The target was the SCP2 sterol-binding domain-containing protein from Candidatus Methanoliparales, or possibly one domain of it.

Target sequence: MAEAKDLIEKLVEEGNKVDAAKAALKGFAGKVIGFELEGEDPKTMGIKVADDGSGTFVEGDIGATVFTIVADGEYWVKVMKGEEDVMKGFMSKKYSIKGNMMQATKLQSLFKIIKL

Starting 88-residue minibinder: NEEEEEEEEEKIEILLMLITILIIEIVIILIRNPLKGVDELVEKFLESIEKILEEAAEGEEEDVEEVFEKLQEKKEEFLEKIEKKKKN

Predicted complex (target, then binder):
């Protein structure tokens, strides 16, 4: 069902109007945040983050991602509506994340968590 | 040895995932509750979670659950500040 896709696209549009949301995403500038949402067609989609933290919704063949959220579309709809605690959901394995984030050099420099 | 390095790398990867998903959660909240003049609060929040990560990487004895609880505490503090701005 397309509800999760429509909500992500809507949130991207609304997020481009919110300076604080763009500020929070600037660390991902030049990267693609990926989603693989079961129950969607296509199930692969993402958000291209521009230098100012604004996003562009993409779907289908989205290319390389800095990380990809793998979840049921229905679960992610609840996340986007504020009905699920996403941090607790990660710890409870309600969804997973794919990607090697230590190789995503932008995040390493932003968080300074290199092995020391 | 390689096993010890791989275990430490896996722990750091999990912590990076936690921080990243926390940032995504905050972004969703900010979009659903748009406020003006909170850029500084967002920056201070990001700095505080970055510091938590740095301390976890340096202080080898913290496990993922301990870092999770620290991140949850910072999230709640941030949300309380956002809620106060919303009421004012």
């Amino acid at each position: 069902m397309a509800e999760a896709k429509d909500l992500i696209e809507k949130l991207v549009e609304e997020g481009n109007k919110v300076d604080a949301a763009k500020a929070a995403l600037k660390g991902f500038a030049g990267k693609v945040i990926g989603f693989e949402l079961e129950g969607e067609d296509p199930k692969t989609m993402g958000i291209k983050v521009a230098d100012d933290g604004s996003g562009t919704f993409v779907e289908g063949d989205i290319g390389a991602t800095v990380f990809t959220i793998v979840a049921d579309g229905e679960y992610w709809v609840k996340v986007m509506k504020g009905e699920e605690d996403v941090m607790k959901g990660f710890m409870s394995k309600k969804y997973s994340i794919k990607g090697n984030m230590m190789q995503a050099t932008k995040l390493q420099s932003l968080f300074k968590i290199i092995k020391l | 040895n390689e096993e010890e390095e791989e275990e430490e790398e896996e722990k750091i990867e999990i912590l990076l995932m936690l921080i990243t998903i926390l940032i995504i959660e905050i972004v969703i909240i900010l979009i659903r509750n748009p406020l003006k003049g909170v850029d500084e609060l967002v920056e201070k929040f990001l700095e505080s979670i970055e510091k938590i990560l740095e301390e976890a990487a340096e202080g080898e004895e913290e496990d993922v659950e301990e870092v999770f609880e620290k991140l949850q505490e910072k999230k709640e503090e941030f949300l309380e500040k956002i809620e106060k701005k919303k009421k004012n």

All structures and binding outcomes here were predicted by computation, not measured.

## Candidate 1: I31V

I31V shortened a residue in the binder's first helix that lay against target L11, E14, G15 and A21. The predicted result was a probable wash, and the starting design remained the incumbent. Valine lost target A21 while binder I28 picked up target L11, which may have compensated.

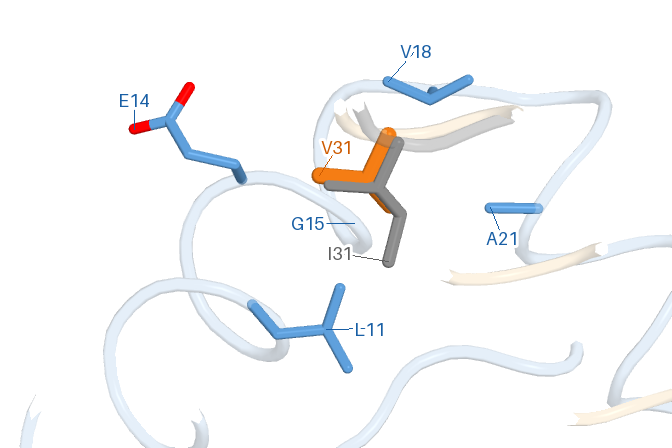
I31V near target L11, E14, G15 and A21, with the old side chain gray, the new one orange and target residues blue. These views use one predicted model apiece and draw its polar contacts as dashes; the text counts only contacts that most of the models share.

## Candidate 2: I21F

I21F put an aromatic ring in helix 1, where isoleucine had nestled among target I69, V86, M87 and Y95. Once it was made, the predicted interaction was severely undermined, and the mutation was dropped. Phenylalanine traded target M87 for F90 and I97, and binder P34 lost target V18. The rigid ring may have been too bulky to let the helix settle.

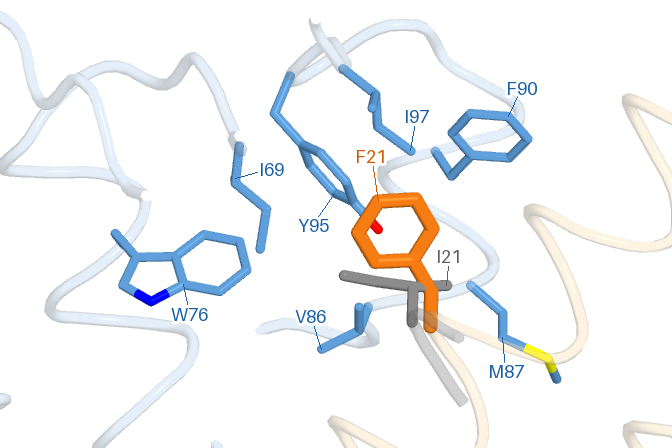
I21F among target I69, V86, M87, F90, Y95 and I97.

## Candidate 3: I24V

I24V trimmed a helix 1 residue resting on target F67. This variant was predicted to bind about as well as the incumbent and was not kept. Valine still reached F67, so the extra carbon seemed dispensable.

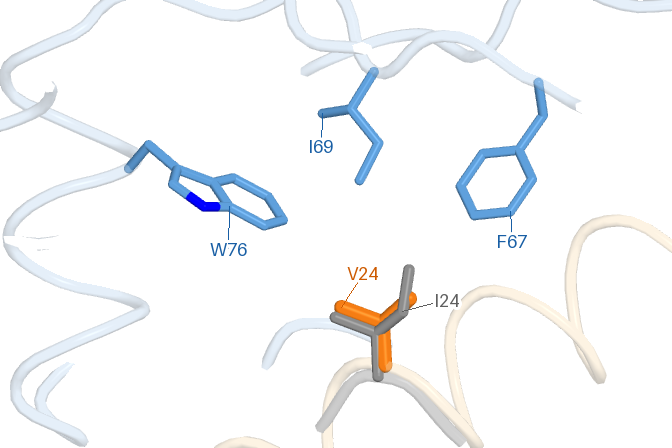
I24V beside target F67, I69 and W76.

## Candidate 4: I23V

I23V shortened the neighboring binder residue, which touched target F111. The computed effect on binding was neutral, leaving the incumbent in place. Valine lost F111 and only grazed target A24 and F28, suggesting that the original contact contributed little.

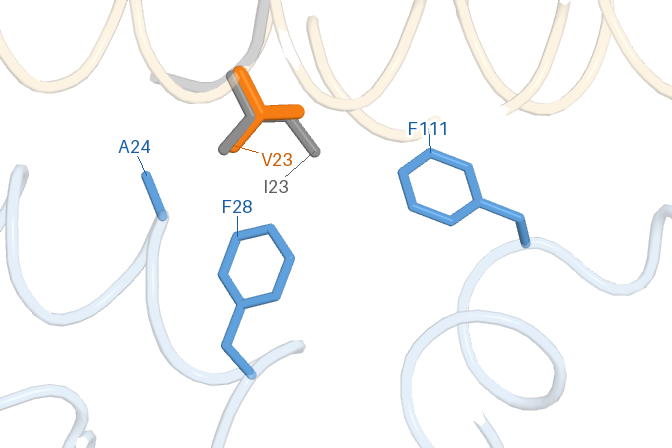
I23V near target A24, F28 and F111.

## Candidate 5: E50L

E50L replaced a helix 2 glutamate lying against target F111 with a hydrophobic residue. Predicted affinity probably stayed level with the incumbent's, and the mutation was set aside. Leucine met target I114 instead, and binder I23 also lost F111. One nonpolar contact apparently substituted for the others without net gain.

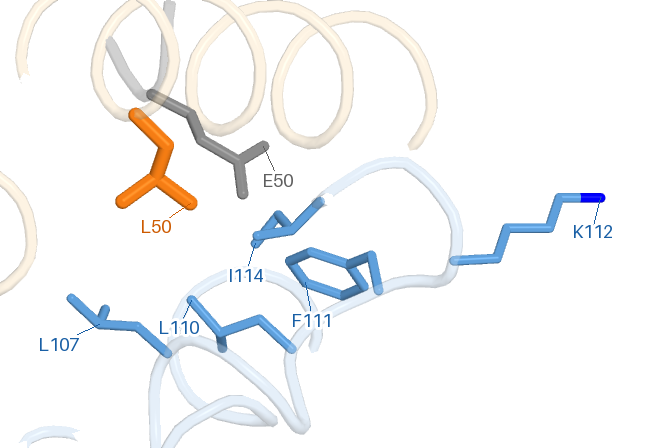
E50L near target F111 and I114.

## Candidate 6: L18S and V64M

L18S altered a helix 1 leucine touching target F90 and M91, and V64M a helix 3 valine also touching M91. The modeled complex suggested that the pair greatly loosened binding, and neither was kept. Serine only brushed target M87, methionine found no lasting contact, and binder I21 lost target I69 and Y95 while gaining F90. Uncovering the hydrophobic F90/M91 patch was a plausible cause, though the blame could not be divided between the mutations.

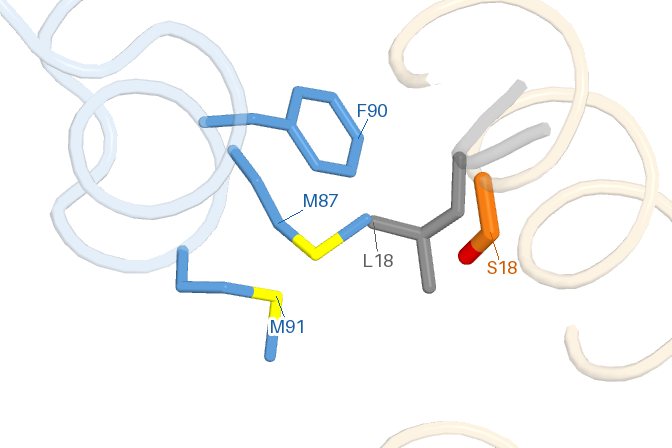
L18S beside target M87, F90 and M91.

## Candidate 7: P34G

P34G changed the loop residue after helix 1, which sat against target V18. The prediction was a probable impairment, so proline stayed. Glycine hardly reached V18, and binder V42 lost target A24. Proline likely supplied both a nonpolar surface and the stiffness to position helix 2.

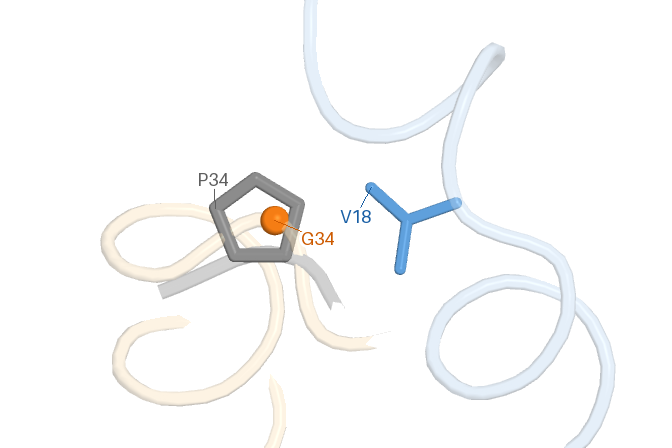
P34G next to target V18.

## Candidate 8: E25K

E25K reversed the charge of a helix 1 residue that touched target V86 and lay near the likewise negative target D85. With this change, the predicted interaction was badly weakened, and the incumbent stood. The complex could not be placed with confidence, so contacts offered no explanation. Lysine might have seemed a natural partner for D85, but binder K75 already formed a salt bridge there, and another positive charge may have disturbed it.

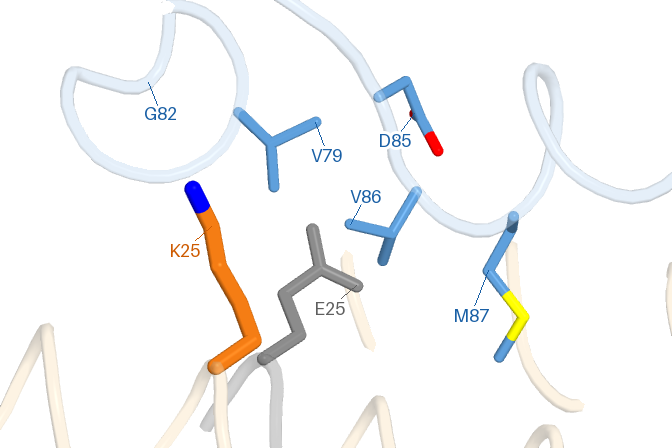
E25K near target D85, V86 and M87.

## Candidate 9: E50D

E50D kept the negative charge but shortened the helix 2 side chain touching target F111. The variant was predicted to bind about the same and did not displace the incumbent. Aspartate retained F111 and added target K112, without a salt bridge. As with leucine, the position seemed tolerant.

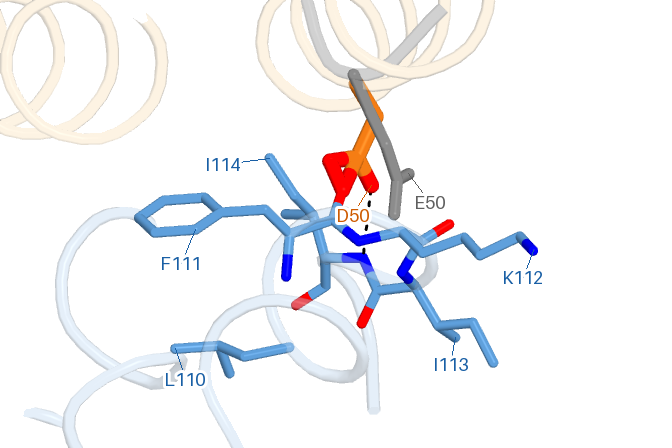
E50D near target F111 and K112.

## Candidate 10: T20A

T20A removed a hydroxyl and a methyl group from a helix 1 residue facing target F28, F67 and M101. The computed effect on binding was positive, and this design became the incumbent. Alanine touched only F67, while binder I24 gained target I33. A small, helix-friendly residue probably seated better here and avoided burying a polar group against a hydrophobic surface.

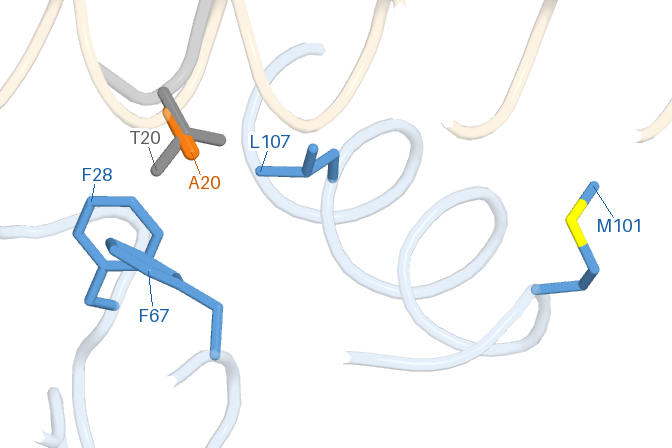
T20A facing target F28, F67 and M101.

## Candidate 11: I31V and Q72E

On the T20A background, I31V shortened the residue touching target L11, E14, G15 and A21, while Q72E charged a helix 3 residue on target M87. Modeled affinity probably matched the incumbent's, and neither mutation was carried forward. Valine kept only L11 and E14, with binder I28 again reaching L11. Glutamate held M87 but sat near target D85, and any repulsion was apparently small or offset.

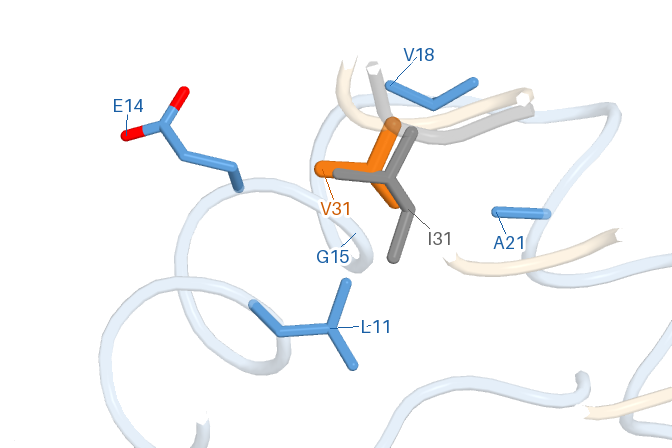
I31V near target L11, E14, G15 and A21.

## Candidate 12: D39E and E50D

Both mutations lay in helix 2. In the incumbent, binder D39 hydrogen-bonded to the backbone of target A20, and binder E50 touched target F111 and formed a salt bridge with target K115. The model suggested that the pair tightened binding, and both joined T20A in the new incumbent.

Binder E39 lay against target D19 and A23, despite sharing D19's charge, and binder D50 touched target F111 and I113. Both polar interactions were gone, so the contacts did not readily explain the gain, though better packing may have helped. E50D alone had been neutral before T20A, but D39E was never tested alone, so the credit stayed with the pair.

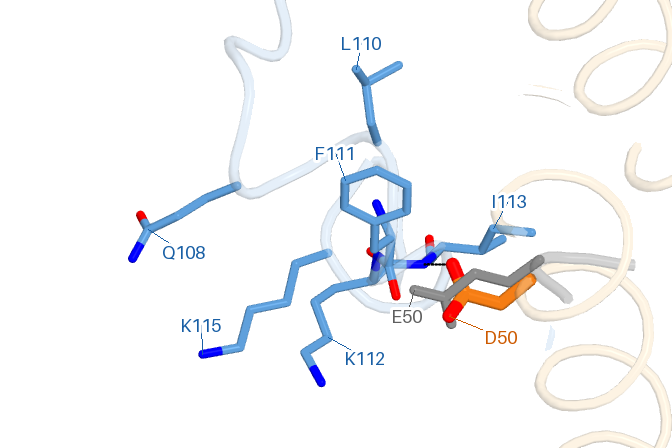
E50D near target F111, I113 and K115.

## Candidate 13: I21L

I21L moved the branch point of the binder side chain now surrounded by target I69, V86, M87, Y95 and I97. The prediction was a probable wash, and isoleucine stayed. Leucine exchanged M87 for F90, and binder A20 gained target F28. Leucine touched the same residues as phenylalanine had, suggesting that the ring's size or shape, rather than its partners, had been the trouble.

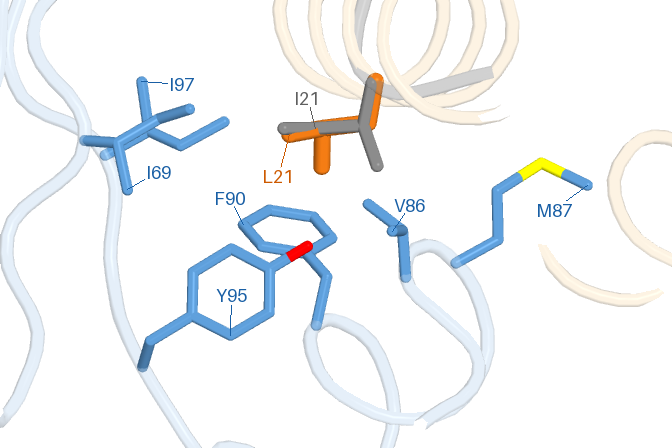
I21L among target I69, V86, M87, F90, Y95 and I97.

## Candidate 14: L22I and I49V

L22I reshaped a helix 1 residue on target M87, and I49V trimmed a helix 2 residue with no persistent target contact. Once both were made, the modeled interaction was undermined, and they were discarded. Position 22 still touched M87 and position 49 stayed off the target, but binder I21 swapped target I69 for F90. Either mutation might have shifted the binder's own helix packing, though the contacts left the cause unclear.

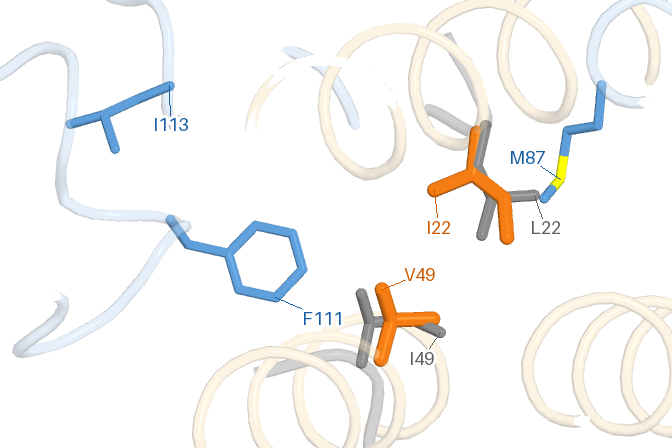
L22I and I49V with target M87, F111 and I113.

## Candidate 15: I19Q

I19Q made a helix 1 residue polar at a position with no stable target contact in the incumbent. The variant was predicted to bind about equally well and was not adopted. Glutamine reached target F111, another sign that contact with this residue probably counted for little.

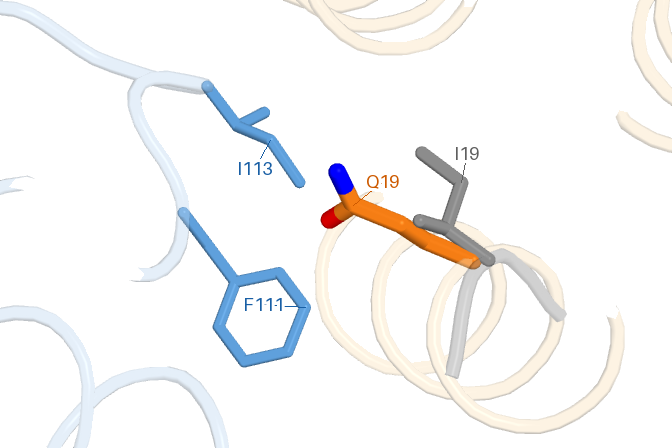
I19Q near target F111 and I113.

## Candidate 16: L22N and I24L

In helix 1, L22N replaced the leucine on target M87, and I24L the isoleucine on target I33 and F67. The computed effect on binding was strongly negative, so the incumbent held. Asparagine still met M87, while the new leucine left both partners for target W76. A polar amide against methionine, the loss of F67, or both could have been responsible.

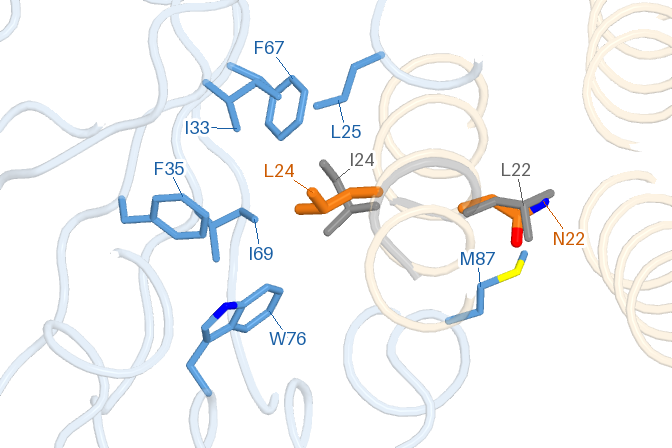
I24L and L22N with target I33, F67, W76 and M87.

## Candidate 17: K51D

K51D reversed a helix 2 charge that made no regular contact with the target. Predicted affinity probably stayed level, and the mutation was not kept. Aspartate also stayed clear of the target, which likely explained the indifference.

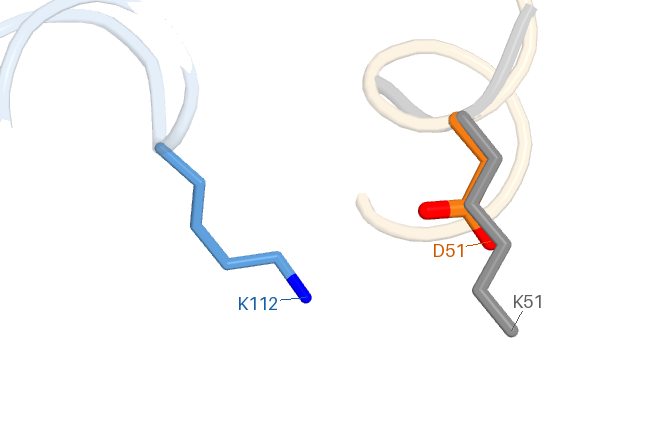
K51D with target K112.

## What the predictions favored

The best design was candidate 12, carrying T20A, D39E and E50D. It was predicted to bind far better than the start, with a confidently modeled interface.

Final sequence: NEEEEEEEEEKIEILLMLIAILIIEIVIILIRNPLKGVEELVEKFLESIDKILEEAAEGEEEDVEEVFEKLQEKKEEFLEKIEKKKKN

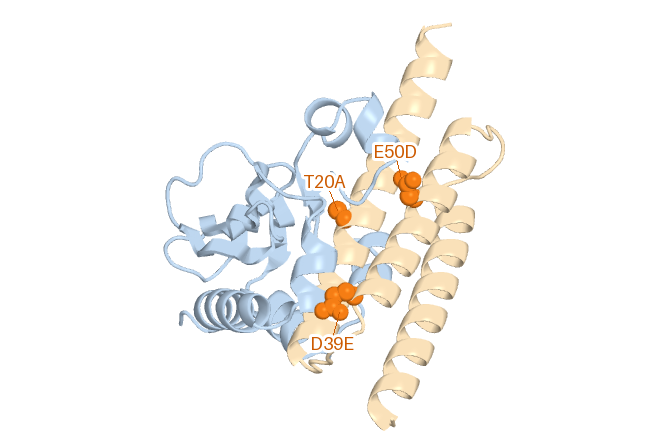
The final complex, with the target pale blue, the binder pale orange and side chains differing from the start as orange spheres.

The predictions favored a largely hydrophobic first helix with closely fitted side chains. Binder position 20 did better with alanine than threonine against target F67 and M101. Position 21 accepted isoleucine or leucine among target I69, V86, Y95 and I97, while position 24 held target F67 with isoleucine or valine. Binder L18, L22 and V64 covered the target's M87/F90/M91 patch and appeared worth keeping, although they were changed only in double mutants. Binder E13 also hydrogen-bonded to the backbone of target M101 and M102, and binder F68 lay on target M87, K88 and M91, but neither was tested.

Further out, the models preferred proline at binder position 34, glutamate at 25, and E39 together with D50. Positions 19, 23, 31, 50, 51 and 72 tolerated the substitutions tried. The predictions argued against an aromatic ring at 21, glycine at 34 and lysine at 25, despite the nearby target D85, and more tentatively against polar residues at 18 and 22.